# Editing a minibinder against a peptidase C39 domain

A cysteine, the signature residue of the C39 peptidases, sits in a helix at the site this 65-residue minibinder was modelled to cover. The target was a peptidase C39 domain-containing protein.

Target sequence: MSVNFVKQPTLNTCVSACLAMILNKPVEDVIEEFHNRYYNNWEITISEYLTKNGVKHHCCEGGGRETLHMGGLFLCTVPSLNIPGALHQIVIDMTDHKFIVHDPIKGWEGKKFYVGPDQDPEELGAFIIHTWVKDVEILPY

Starting binder: QIISLDDETIEKIINGEIDEDFYKRPLTKEEIEKLRNASLEERPAVILELIRNGVFKSPKGFLII

Predicted complex (target, then binder):
Amino acid sequence: MSVNFVKQPTLNTCVSACLAMILNKPVEDVIEEFHNRYYNNWEITISEYLTKNGVKHHCCEGGGRETLHMGGLFLCTVPSLNIPGALHQIVIDMTDHKFIVHDPIKGWEGKKFYVGPDQDPEELGAFIIHTWVKDVEILPY
Amino acid sequence: QIISLDDETIEKIINGEIDEDFYKRPLTKEEIEKLRNASLEERPAVILELIRNGVFKSPKGFLII
Repeated sequence: MSVNFVKQPTLNTCVSACLAMILNKPVEDVIEEFHNRYYNNWEITISEYLTKNGVKHHCCEGGGRETLHMGGLFLCTVPSLNIPGALHQIVIDMTDHKFIVHDPIKGWEGKKFYVGPDQDPEELGAFIIHTWVKDVEILPY
Repeated sequence: QIISLDDETIEKIINGEIDEDFYKRPLTKEEIEKLRNASLEERPAVILELIRNGVFKSPKGFLII
């Protein structure tokens, strides 16, 4: 399965954009179904939403790990490059045996975004990822 | 809306004033000192280190933007 990039439509919808990439689903539908229940009300977890959408996954709860493996697809938490003191979510995509980062903030004017070591670091605004916590591993069908 | 790991939030985390479901164990003295000495820009990376070291269950309890 290839991941199609999804830009977050607002500053606080990175998690919904990452989920839209995983689900291959319109980000506005994910926001409607997930965002307020997750972000404001703590009513739903990422894992519960993935389960509802029929996506097999392993929840890395309990001391999320830095370790990744080739062939894997991961939801990861990183420091925000744009808002001091904030956290941010990205997709790390190793399904093609390269370390690719899909950072949903990419495409916002004046914003910095993460790339992996197999992406072009010379792109304006790009920063090589250096630290993360693995939240979820997406499993093959 | 946009919430950063400011001084008030860091003290709440250190003092156990976040929901008990966020913590797997209390912070050590060394972990408290590291978090207190971290600049605003450094704090997200320190929080991730604490998650990796098993202090918090996951980033869920922190606002992710």

Every structure and effect described here was predicted by a model, and none was tested at the bench. Each design was built on the baseline, the best binder up to that point. Residues belong to the binder unless marked as the target's.

## Design 1: I51S/P59N

I51, in helix 3, rested against target V133, and the loop residue P59 against target T77. The I51S/P59N variant was predicted to engage the target less strongly than the baseline, and was dropped.

S51 still met target V133, while N59 moved to target C59. Polar side chains probably offered poorer cover for the target's strands.

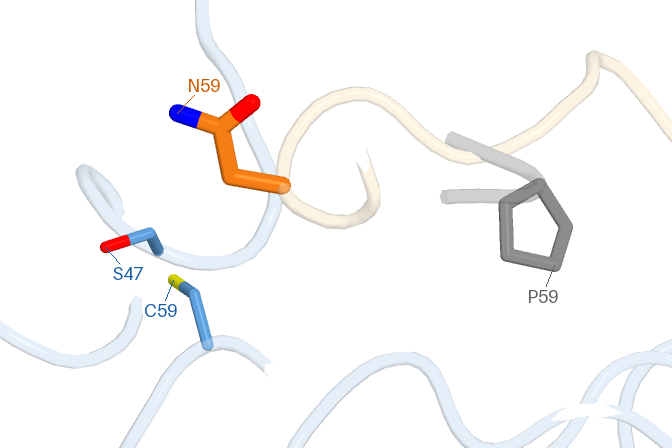
P59N near target S47 and C59, with the old binder laid onto the new pose, the old side chain gray, the new one orange and target residues blue. These views use one predicted model apiece and draw its polar contacts as dashes; the discussion ignores those that don't recur across predictions.

## Design 2: A45Q/I51N/I65Y

In helix 3, A45 grazed target P79 and I51 met target V133, while the terminal I65 lay against target L11 and I83. In terms of predicted binding, this was a step backward, so the baseline stood.

Y65 kept its backbone hydrogen bonds but turned toward target Y39. Leaving its aliphatic neighbours may have hurt, as may the polar N51 against target V133.

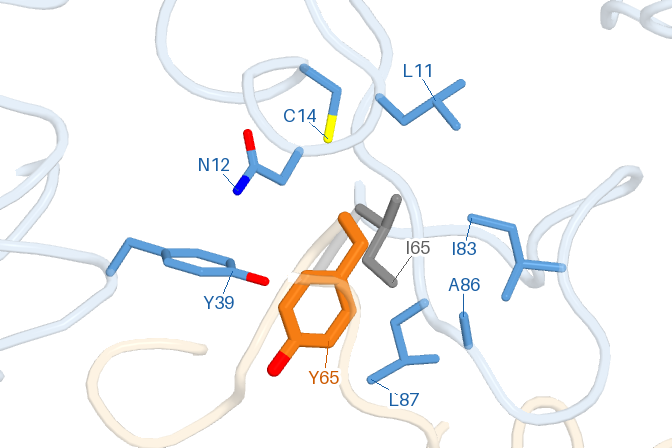
I65Y among target L11, Y39, I83 and L87.

## Design 3: I47Y/L48Q/R52H

Along helix 3, I47 brushed target L87, and L48 nestled among target T77, V78, P79, L87, W132 and V133. R52 hydrogen-bonded to target T131 and the target's W132 backbone. As a result of these edits, much predicted affinity was lost, and none was kept.

Y47 leaned on target L87, but Q48 covered less of the hydrophobic patch and H52 lost the bond to target T131. Either loss could have contributed.

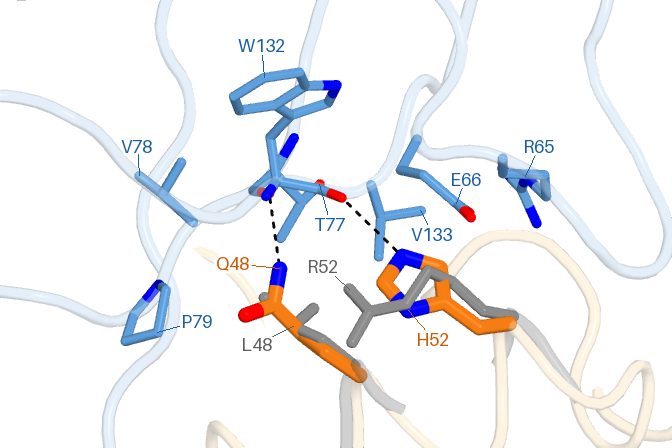
L48Q/R52H beside target E66, T77, P79, W132 and V133.

## Design 4: T9G/F22Y

Neither T9, in helix 1, nor F22, in a loop, had lasting contact with the target. What T9G/F22Y did to modelled binding was strengthen it, and this became the baseline.

Both new residues stayed off the interface. Elsewhere, L63 gained a backbone hydrogen bond with target L87, while L5 lost one with target G85. These contacts do not readily explain the gain.

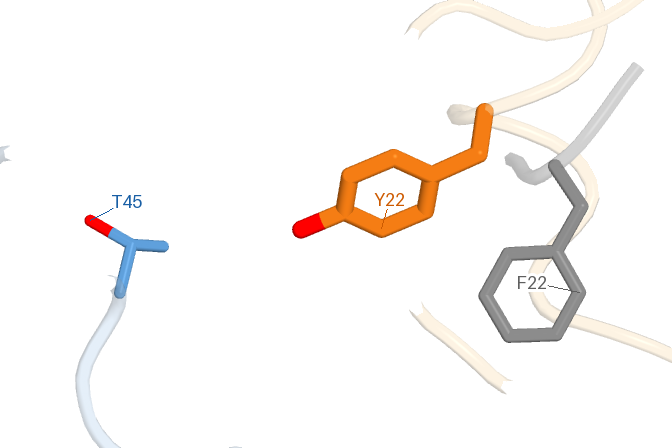
F22Y with target T45.

## Design 5: P59N/I64Y

In the C-terminal loop, P59 touched target T77 and D135, and I64 touched target L87 and H88. Think of P59N/I64Y as a predicted downgrade to binding; it was set aside.

N59 hydrogen-bonded to target T77 and D135, and Y64 extended its reach to target C14, V15, T77 and Q89. Extra contacts need not help: burying polar groups or losing proline's rigidity may have outweighed them.

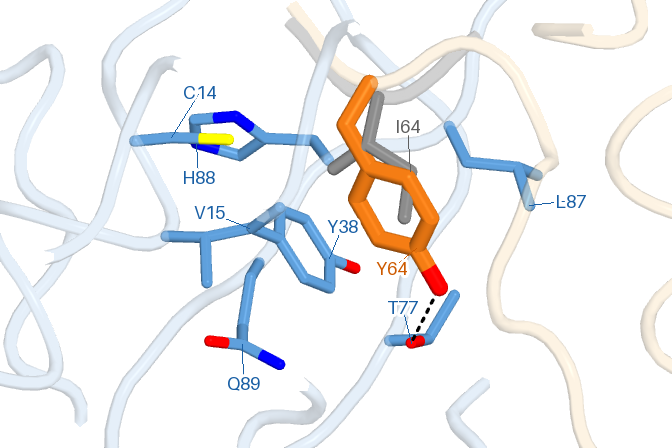
I64Y among target C14, V15, T77, L87, H88 and Q89.

## Design 6: I2F/L48T/R52N

Near the N terminus, I2 skimmed target W42. L48 filled the hydrophobic patch, and R52 bonded to target T131 and W132. This variant was predicted to engage the target about as strongly as the baseline, which stayed in place.

T48 and N52 made fewer contacts, but F2 settled against target Y38 and Y39, and new backbone bonds reached target G62 and G63. Gains and losses may have cancelled.

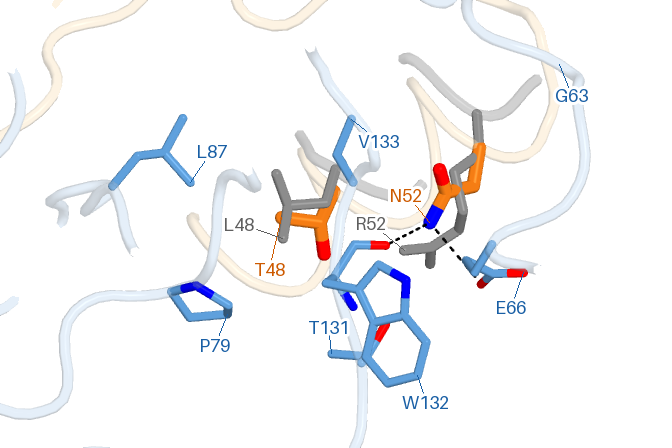
L48T/R52N near target E66, P79, T131, W132 and V133.

## Design 7: L40K/I51R

The loop residue L40 covered target P84 and G85, while I51 met target V133. In terms of computed binding, L40K/I51R was a large step backward, and it was discarded.

K40 lost target G85, and R51 formed a salt bridge with target D135. That bridge perhaps could not repay the cost of putting charges at nonpolar contacts.

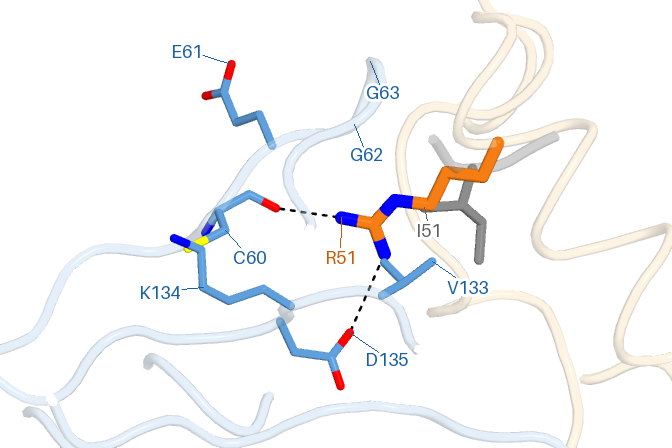
I51R beside target C60, G62, V133 and D135.

## Design 8: Y22S/L40S

Y22 had no regular partner on the target, whereas L40 lay over target P84 and G85. As a result of Y22S/L40S, predicted affinity was lost, and the baseline held.

S40 only grazed that target loop, suggesting that serine was too small to cover it. Removing the ring at position 22 may also have mattered.

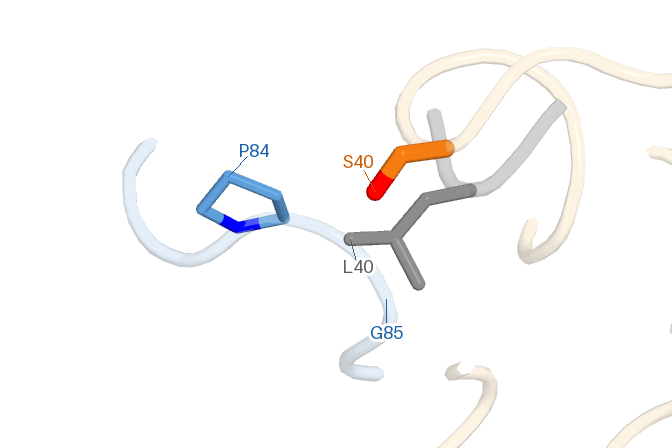
L40S next to target P84 and G85.

## Design 9: L5Y/I64K

L5, in the N-terminal loop, sat on target G85, and I64 on target L87 and H88. What L5Y/I64K did to predicted binding was weaken it sharply, so neither edit was retained.

Y5 added target L87, but K64 left its site for target Y39, and nearby P59 and F62 lost their contacts. The charge plausibly unsettled the binder's tail.

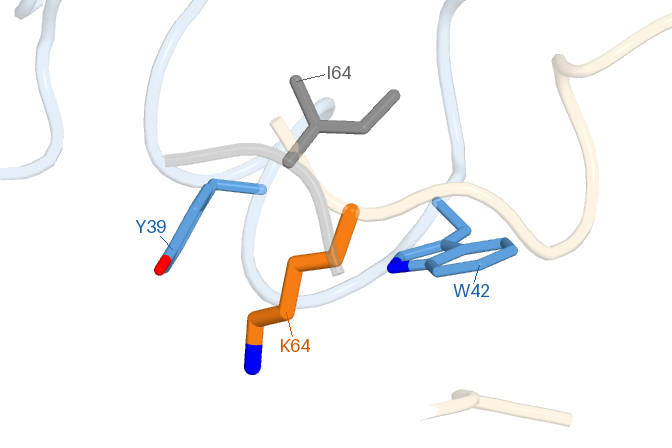
I64K near target Y39 and W42, with the old binder laid onto the new pose.

## Design 10: Q1M/I2A/K60V

Q1 brushed target N40 and W42, I2 brushed the same tryptophan, and the loop residue K60 rested on it. Think of this trio as a downgrade to modelled binding; the baseline remained.

M1 and A2 stayed peripheral, and V60 had no lasting contact. Valine probably lacked the reach to lie along the tryptophan ring.

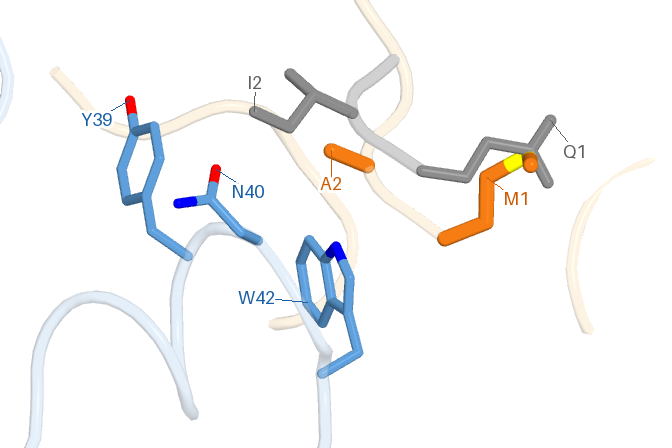
Q1M/I2A near target Y39, N40 and W42.

## Design 11: D21K/Y23F/L40I

The loop residues D21 and Y23 lay off the interface, while L40 covered target P84 and G85. This variant was predicted to engage the target more strongly than the baseline, and replaced it.

I40 preserved leucine's contacts. L5 regained its backbone bond with target G85, Y22 reached target W42, and K60 bonded to the backbone of target Y38. The benefit may have come indirectly, through better placed loops.

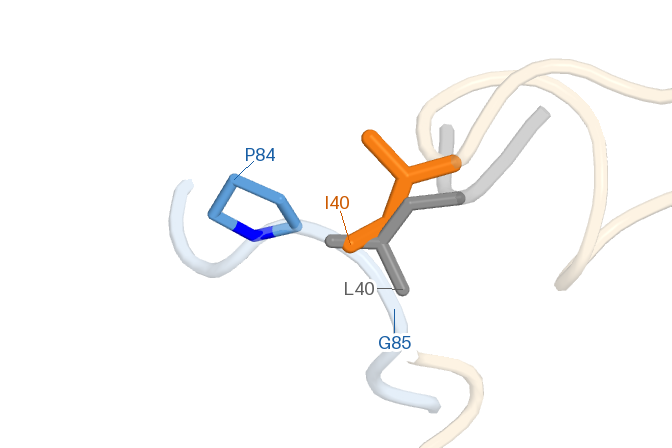
L40I beside target P84 and G85.

## Design 12: K29E/E41K

Neither K29, in helix 2, nor the loop residue E41 consistently touched the target. In terms of expected binding, K29E/E41K was neither a gain nor a loss, and was not adopted.

The new residues also stayed clear of the target, presumably why swapping their charges mattered little.

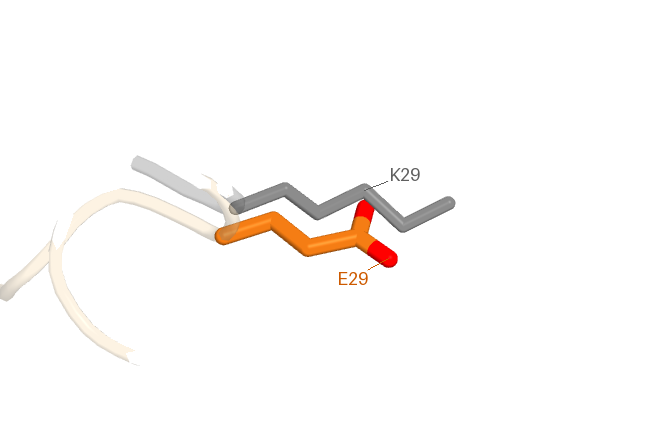
K29E, with no target residue close enough to draw.

## Design 13: S4N/P44M/I65N

The loop residue S4 skimmed target G85, P44 in helix 3 fitted against target P79, G85 and A86, and I65 against target L11, N12, I83 and A86. As a result of these edits, predicted affinity fell steeply, and they were dropped.

The binder shifted, pulling I40 off target P84 and G85, and N65 lost target L11 and the bond to target H88. Methionine's bulk at 44 or asparagine's polarity at 65 could have been responsible.

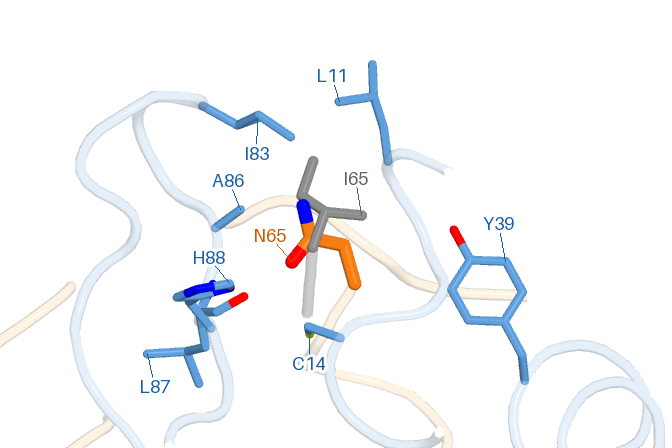
I65N among target L11, I83, L87 and H88.

## Design 14: I40Q/K60V

I40 covered target P84 and G85, while K60 lay against target Y38 and W42 and bonded to the former's backbone. What I40Q/K60V did to computed binding was weaken it greatly, leaving the baseline unchanged.

Q40 made only glancing contact and V60 none that lasted, which likely loosened separate anchors at once.

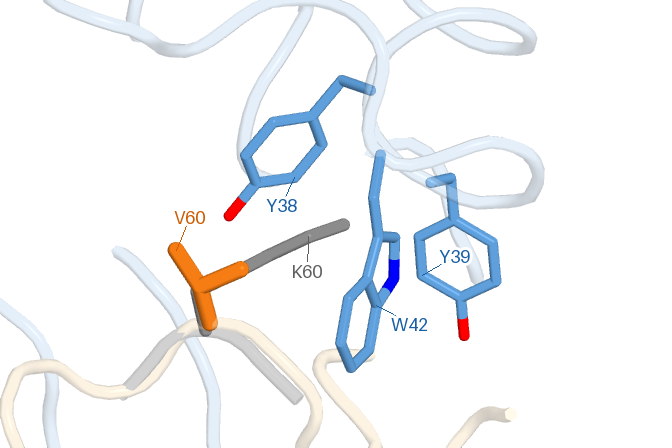
K60V near target Y38, Y39 and W42.

## Design 15: L5Q/L48I/S58E

L5 held target G85 through packing and a backbone bond, L48 occupied the hydrophobic patch, and the loop residue S58 grazed target R65. Think of this set as a major downgrade to predicted binding; it went no further.

Q5 lost its hold on target G85, I48 traded target T77 and W132 for target L87 and T131, and E58 brushed target T45. The polar residue at 5 and the altered branching at 48 were both plausible causes.

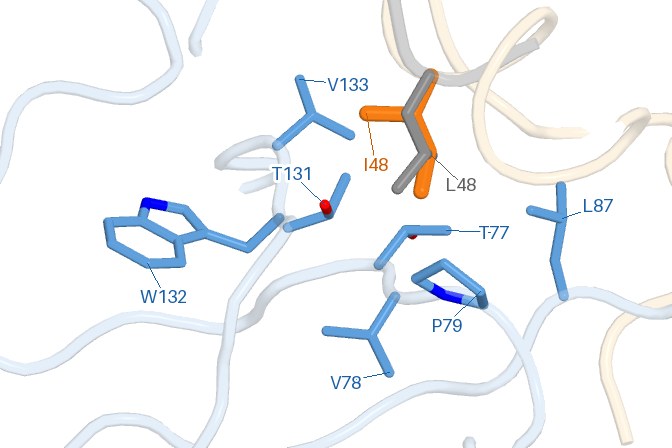
L48I among target T77, V78, P79, L87, W132 and V133.

## Design 16: S4K/D19S/K29E

S4 lightly touched target G85, while D19, in a loop, and K29 had no steady partners on the target. The S4K/D19S/K29E variant was predicted to engage the target more strongly than the baseline, and was carried forward.

K4 merely brushed target P84 and G85, but K60 gained hydrogen bonds to the backbones of target Y39 and N41. The effect seemed indirect, and no single edit could be credited.

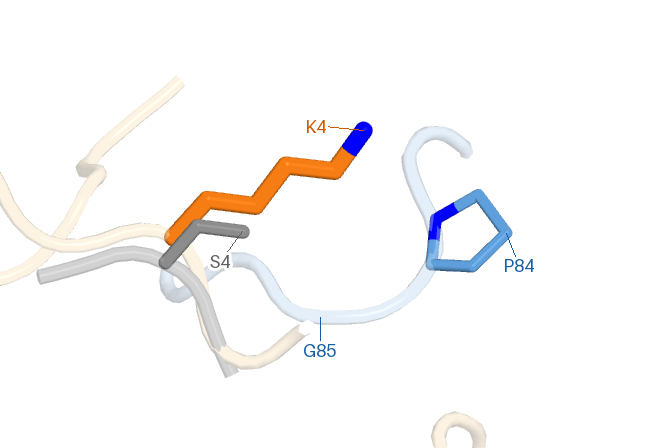
S4K beside target P84 and G85.

## Design 17: K4V/R52T/I65L

K4 skimmed target P84 and G85, and I65 touched target L11 and I83. R52 had a salt bridge with target E66 and bonds to target T131 and W132. In terms of modelled binding, this was a step backward, and the baseline stayed.

V4 lost contact, and L65 kept its backbone bonds but slipped off target L11. T52 replaced arginine's network with just a backbone bond to target G63, a possible source of the loss.

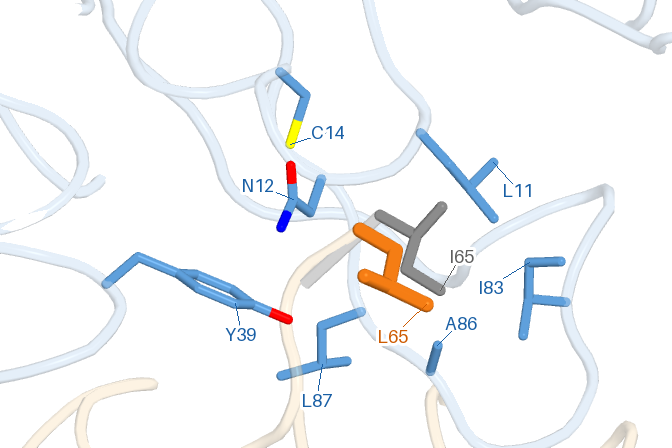
I65L among target L11, N12, I83, A86 and L87.

## Design 18: I51L/R52N/P59I

I51 met target V133, R52 held target E66, T131 and W132, and P59 rested on target T77. As a result of I51L/R52N/P59I, a great deal of predicted affinity was lost, and the edits were discarded.

L51 and I59 kept their partners, but N52 retained only the bond to target W132, and L5 left target G85. R52N had been tolerated in design 6, so its cost probably depended on the accompanying edits.

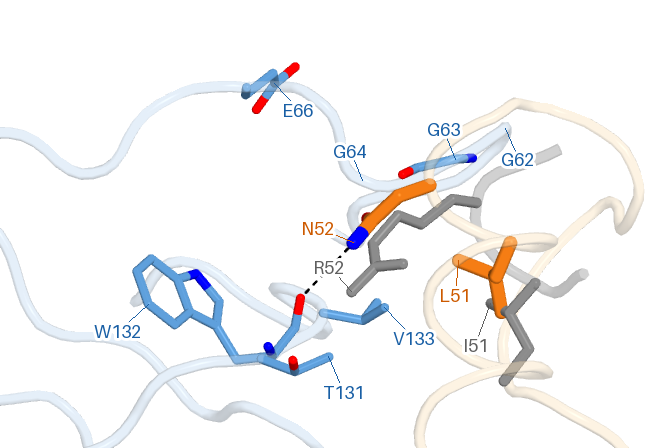
R52N/I51L near target G63, E66, T131, W132 and V133.

## The edits carried forward

Design 16 was the best overall, with far stronger predicted binding than the start and a confidently modelled interface. It carried S4K/T9G/D19S/D21K/F22Y/Y23F/K29E/L40I.

Final binder: QIIKLDDEGIEKIINGEISEKYFKRPLTEEEIEKLRNASIEERPAVILELIRNGVFKSPKGFLII

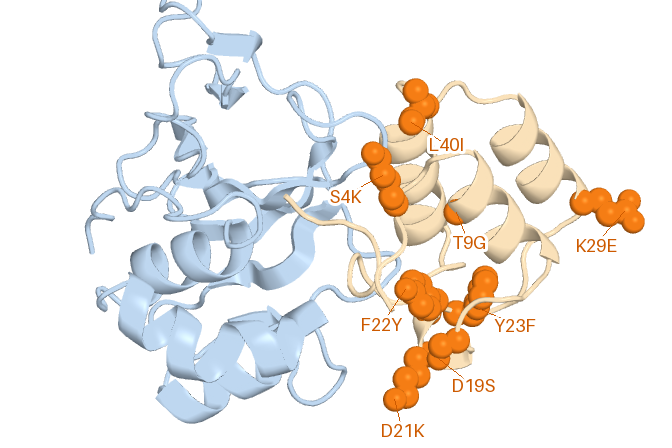
The final complex, with the target pale blue, the binder pale orange and side chains that differ from the start as orange spheres.

## What this target wants

The predictions favored a nonpolar face on helix 3, with P44, L48 and I51 covering the surface around target P79 and V133, and R52 beside them reaching target E66 and T131. Smaller residues at 48 and 52 broke even only in the design that also carried F2. Over the target's P84 and G85 loop, the preference was for aliphatic side chains: leucine at 5, and isoleucine or leucine at 40.

In the tail, the models favored proline at 59, a long lysine at 60 for target W42 and the nearby backbone, and isoleucines at 64 and 65, where the binder's backbone paired with the target's L87 strand.

Designs that put polar or charged residues at 5, 40, 51, 59, 64 or 65, or shortened K60, all fared worse in the predictions, though edits always came in groups. The predicted gains came from keeping the chemistry of these anchors while varying residues at the rim of the interface or away from it.